# Minibinder design review: signal peptidase I

The binder covers a surface of *Oceanibaculum pacificum* signal peptidase I made of exposed strand edges, a hydrophobic patch and a polar rim. All structures and binding effects described here come from computation, not experiment.

Target sequence: MRVLGTSLEPRIHNGATVDALIGEDCAFRTTKGNILLFVSGAQSIPLAKVVAAEPGDRWSVGADGGIIVNDEPLRNSAGAPYRLTADRSALLRLYQTEYAGVIPEGTYLLMGERPDGSLDSSQLGLVHRKDVIGKIERVHE

Starting binder, 67 residues: MKKYDYPLIRKKDGKFYVDFYNEGQDYDYPEETVEIFSNDSKEISEALEKLAKENGLELEDFIIYNP

Binder residues 62–67 run between target segments 1–7 and 45–49, forming backbone hydrogen bonds to both. The binder's Ile9, Phe16, Ile44 and Leu48 gather around target Ile22. Each mutant is built on and compared with the working design, the best so far.

## I63Q

I63Q probably makes no difference to predicted binding. Glutamine rests against target Leu4 as isoleucine does, suggesting that this strand position does not need a fully hydrophobic side chain.

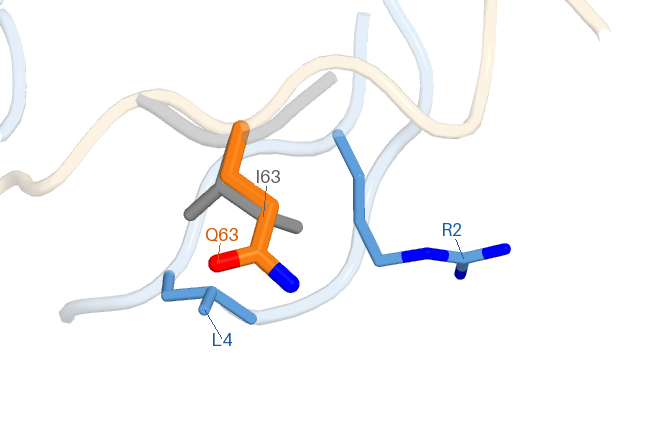
I63Q beside target Arg2 and Leu4, with the old side chain gray, the new one orange and target residues blue. Throughout, dashed lines are the polar contacts of just the one model drawn; the text follows the consensus of the predictions, so the two can differ.

## I64V

In this binder, I64V leaves computed binding about the same. The shorter side chain loses target Met1 but still reaches Val3, Leu37, Leu47 and Ala48, and the strand's backbone bonds persist.

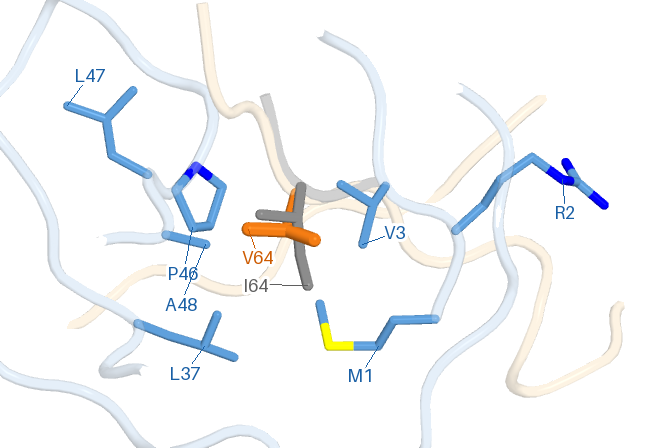
I64V among target Met1, Val3, Leu37 and Leu47.

## F62Q

If we introduce F62Q, we expect far looser binding. The binder's loop residue Phe62 covers target Met1 and pairs with the Arg2 backbone. Glutamine cannot be placed reliably, so lost hydrophobic packing is only an inferred cause.

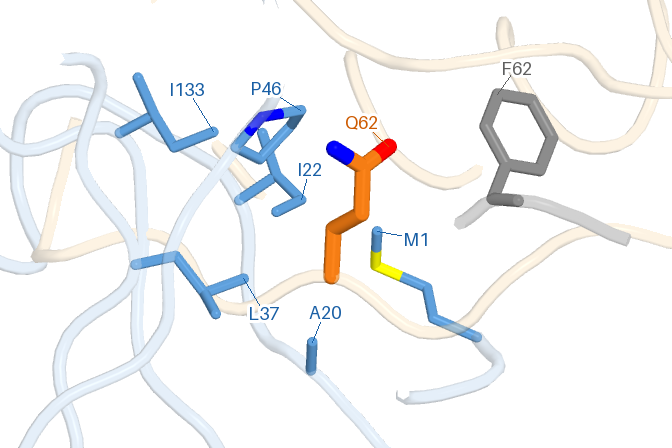
F62Q overlaid on the earlier design's pose, near target Met1, Ile22 and Leu37.

## N66Y

On this prediction, N66Y would make binding little different. In the binder's tail, tyrosine gives up hydrogen bonds to target Thr6, Ser7 and Lys49 but meets Leu47 and Ala48. The new packing may offset the polar losses.

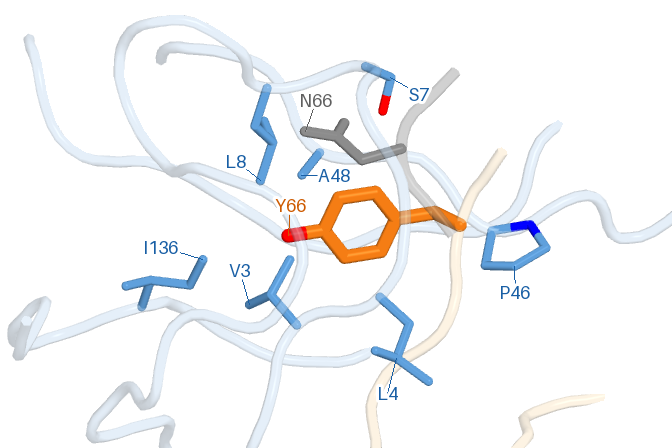
N66Y near target Val3, Ser7, Leu8 and Ala48.

## I44S + N66Q

As modelled, I44S + N66Q may well bind as tightly as the working design. The binder's helical Ser44 still touches target Ile22 and adds a hydrogen bond to its backbone. Binder Gln66 trades the bond to target Lys49 for bonds to the Gly5, Leu8 and Ile12 backbones, without net benefit to the pair.

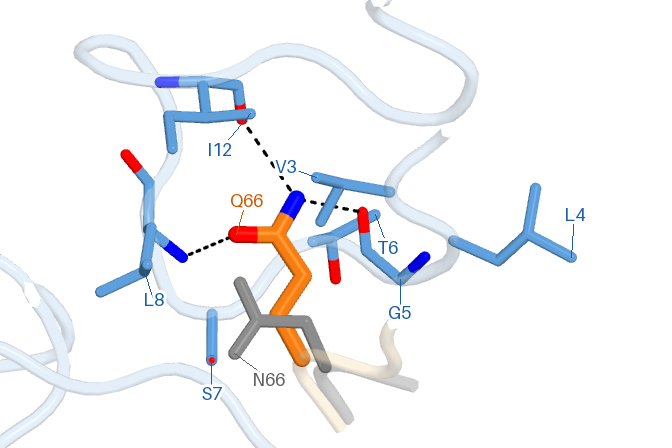
N66Q beside target Gly5, Leu8 and Ile12.

## S41W

With S41W, predicted affinity falls below that of the working design. Tryptophan keeps this helix position against target Leu21 but loses serine's hydrogen bond to Asp25. Binder Asn39 also loses its backbone bond to target Glu24, perhaps because the bulky ring displaces the adjoining loop.

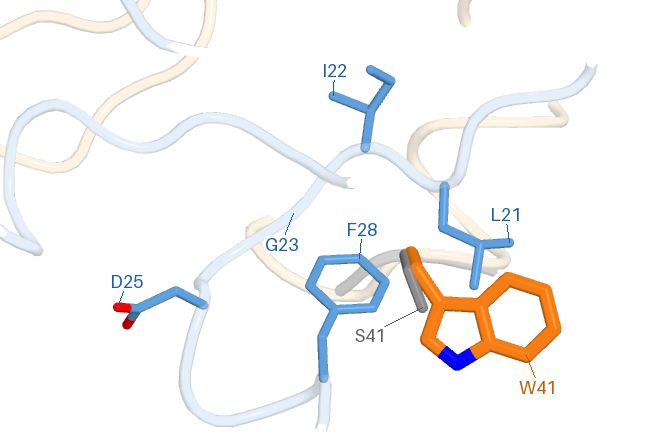
S41W near target Leu21, Asp25 and Phe28.

## E60Q

E60Q probably leaves modelled binding unchanged. Either side chain at this loop position only grazes target Met1, Arg2 and Thr17, so removing the charge appears to cost little.

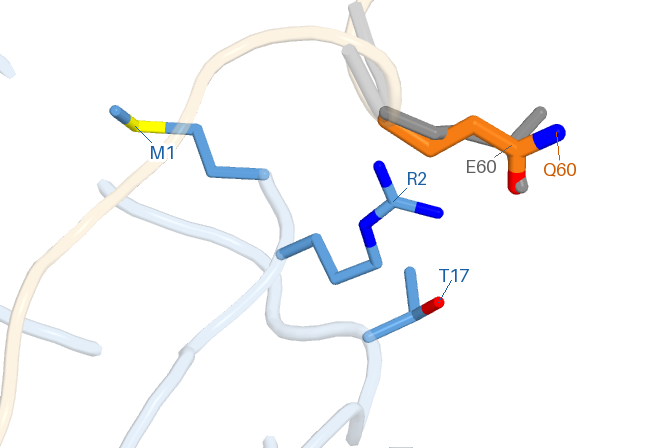
E60Q beside target Met1, Arg2 and Thr17.

## Q25N + Y65D

In this binder, Q25N + Y65D is predicted to boost binding. On the binder's last strand, Asp65 gives up tyrosine's contact with target Leu4, keeps Ile45, and gains hydrogen bonds to Gln43 and the Ala48 backbone. Binder loop position 25 makes no lasting contact before or after. That points toward Asp65, although this mutant cannot separate the swaps. Both enter the working design.

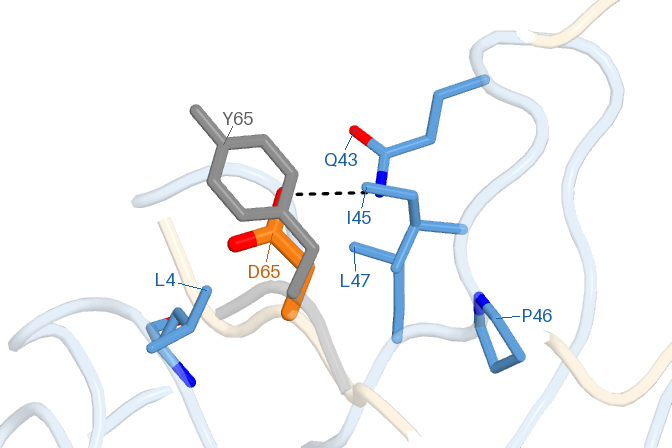
Y65D near target Leu4, Gln43 and Ile45.

## F62N

If we introduce F62N, the prediction is much looser binding. No dependable geometry emerges for asparagine. Like glutamine, it offers a polar amide, presumably a poor substitute for an aromatic ring against target Met1.

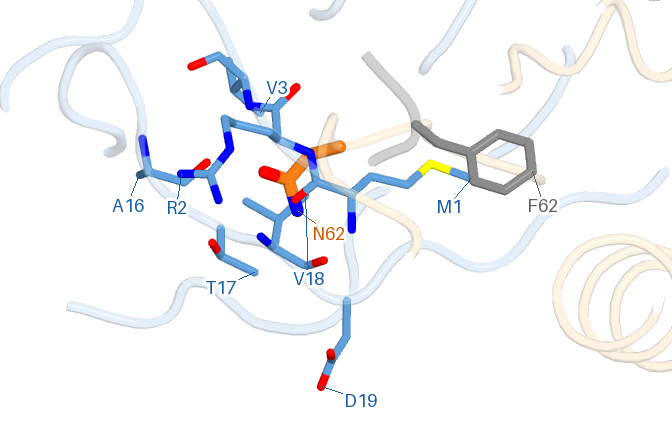
F62N overlaid on the earlier design's pose, near target Met1, Arg2 and Val18.

## K42D + D65P

On this prediction, K42D + D65P would leave binding much as it is. Binder helix position 42 has no steady contact either way. Binder Pro65 loses aspartate's hydrogen bonds but lies against target Ile45 and Pro46, while binder Asn66 picks up a bond to target Ala48, possibly compensating.

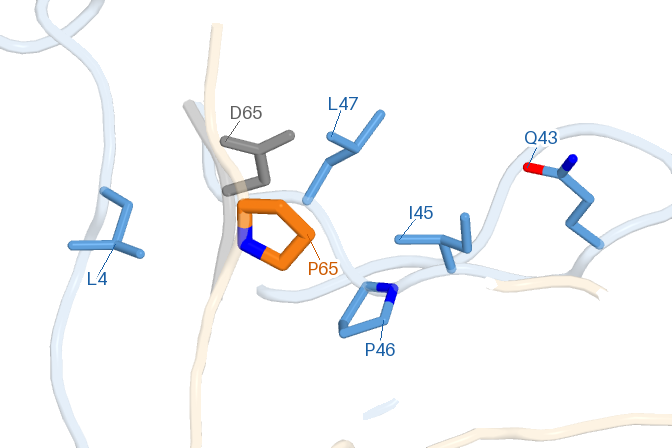
D65P beside target Gln43, Ile45 and Pro46.

## R10K

Taken alone, R10K may well bind more tightly than the working design, according to the prediction. On the binder's first strand, arginine has no stable target partner, whereas lysine bonds to the target's Gln43 backbone and touches Ser44. Binder Lys11 also gains target Val39 and Ser44. The shorter cationic side chain seems to fit this rim better, and it is carried forward.

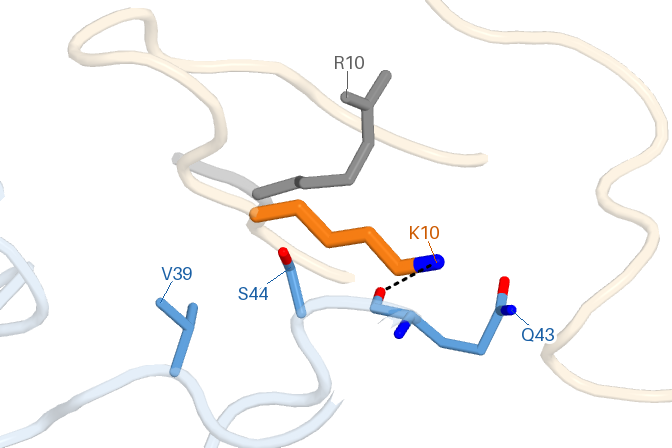
R10K near target Val39, Gln43 and Ser44.

## D65Y + P67I

With D65Y + P67I, computed affinity roughly matches the working design. Binder Asp65 by now only skims the target, while tyrosine meets target Ile45 and pairs with the Pro46 and Ala48 backbones. The binder's terminal Ile67 keeps proline's contacts with target Ser7, Lys49 and Leu119. Binder Lys10 and Lys11 lose several rim contacts, which may cancel the gains.

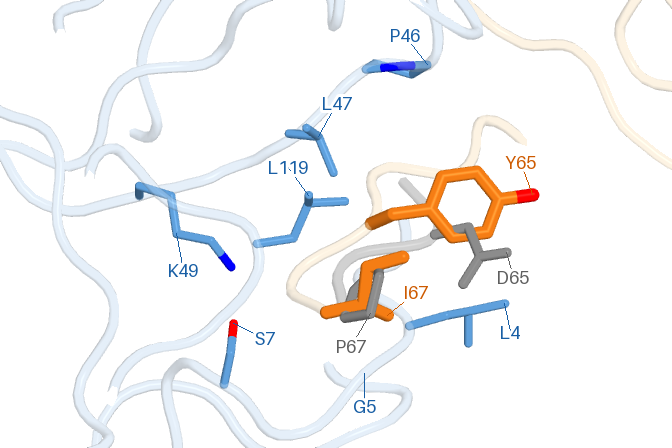
D65Y + P67I near target Leu4, Ser7, Pro46 and Leu119.

## D65Y

D65Y probably impairs binding, as modelled. Tyrosine restores packing against target Leu4 and Ile45, but binder Lys10 loses its bond to target Gln43, and binder Lys11 loses target Val39 and Ser44. These losses also accompany D65Y + P67I, so they do not fully explain why the single swap fares worse.

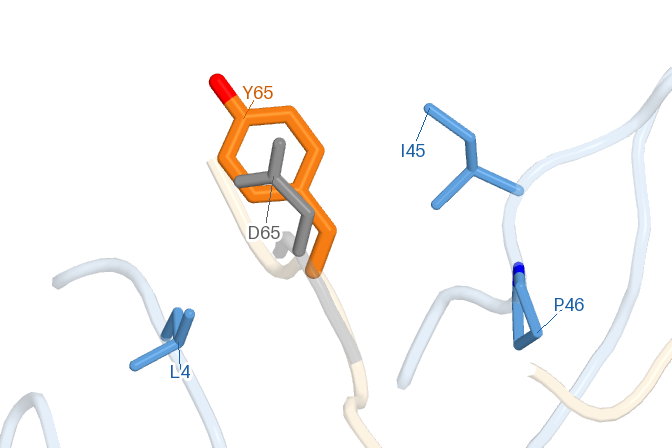
D65Y beside target Leu4, Ile45 and Pro46.

## D28Y + I64D

In this binder, D28Y + I64D sharply reduces predicted binding. Beforehand, the binder's loop residue Asp28 touches target Gln43, and its Ile64 sits among target Met1, Leu37 and Leu47. Neither replacement can be positioned with confidence. Burying a charge in that hydrophobic patch is a plausible cause, but D28Y may contribute.

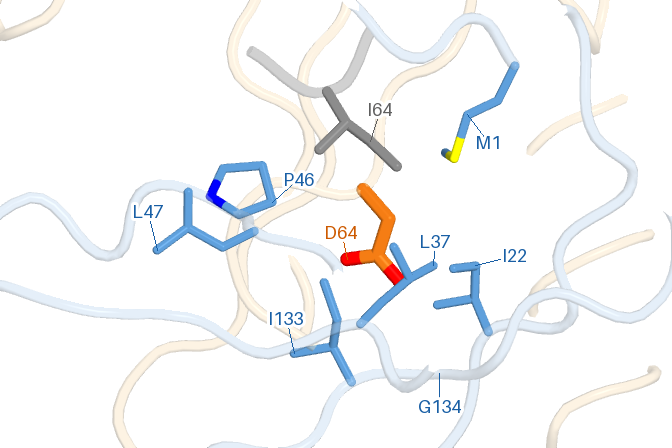
I64D overlaid on the earlier design's pose, among target Met1, Leu37 and Leu47.

## D65Y + N66A

If we introduce D65Y + N66A, we expect tighter binding. Binder Tyr65 lies against target Leu4 and Ile45 and pairs with the Pro46 and Ala48 backbones. Binder Ala66 sheds asparagine's side-chain bonds to target Ser7, Ala48 and Lys49, gaining backbone pairing with Thr6 and Ser7 and contact with Leu8. The lysines' rim contacts survive.

Because D65Y alone is unfavorable, N66A makes the difference in this background. Tyrosine and glutamine at position 66 brought no gain earlier, so a small side chain may help the tail settle. Both swaps are kept.

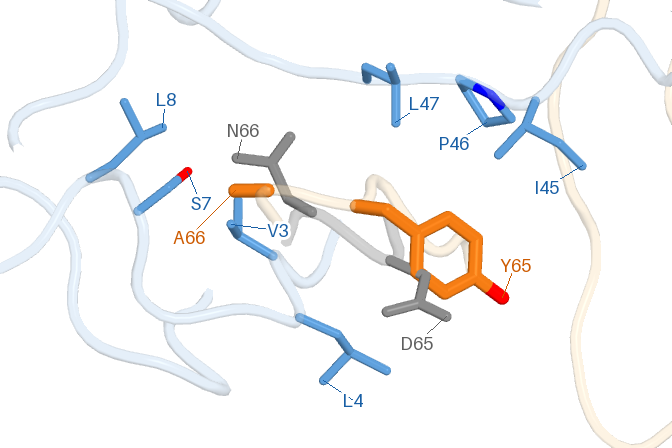
D65Y + N66A near target Leu4, Ser7, Leu8 and Ile45.

## P67D

On this prediction, P67D would make binding essentially no different. Aspartate loses proline's contact with target Leu47 but keeps the bonds to Ser7, Lys49 and Leu119. These use the binder's backbone, which may explain the tolerance for both aspartate and isoleucine.

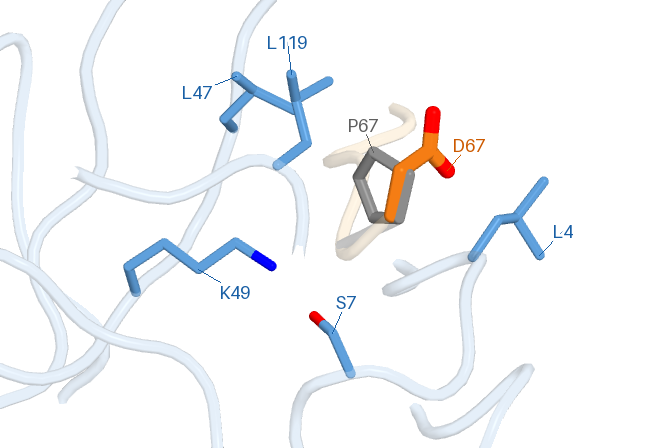
P67D near target Ser7, Leu47, Lys49 and Leu119.

## R10K + Q25N + N66A

The best design carries these three swaps, with position 65 back at its original tyrosine. It is predicted to bind far better than the starting binder, and its interface is modelled with confidence.

Final sequence: MKKYDYPLIKKKDGKFYVDFYNEGNDYDYPEETVEIFSNDSKEISEALEKLAKENGLELEDFIIYAP

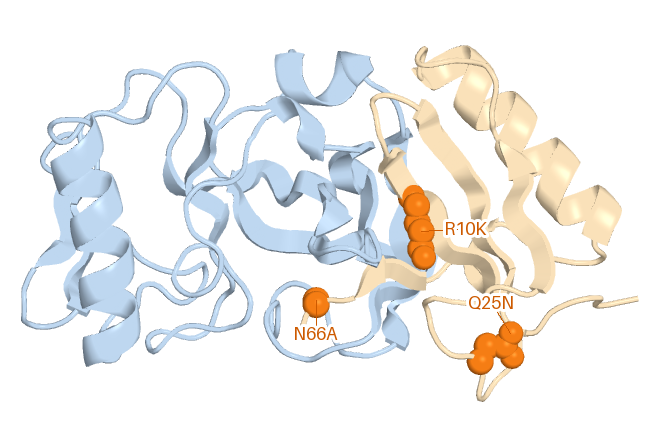
The final complex, with the target pale blue, the binder pale orange and side chains that differ from the start as orange spheres.

## What this target wants

The predictions favor a binder strand that pairs with both target backbone edges and carries hydrophobic anchors: phenylalanine at 62, and isoleucine or valine at 64. At the rim, they favor binder Lys10 beside target Gln43 and Ser44, and binder Ser41 bonded to target Asp25. The binder's hydrophobic cluster around target Ile22 persists but is largely untested.

Binder positions 65 and 66 are best chosen together: aspartate is preferred to tyrosine beside Asn66, but tyrosine followed by a small alanine does better still. Positions 60, 63 and 67 tolerate the swaps tried. The predictions argue against polar amides at 62, tryptophan's bulk at 41 and, less certainly, a negative charge at 64.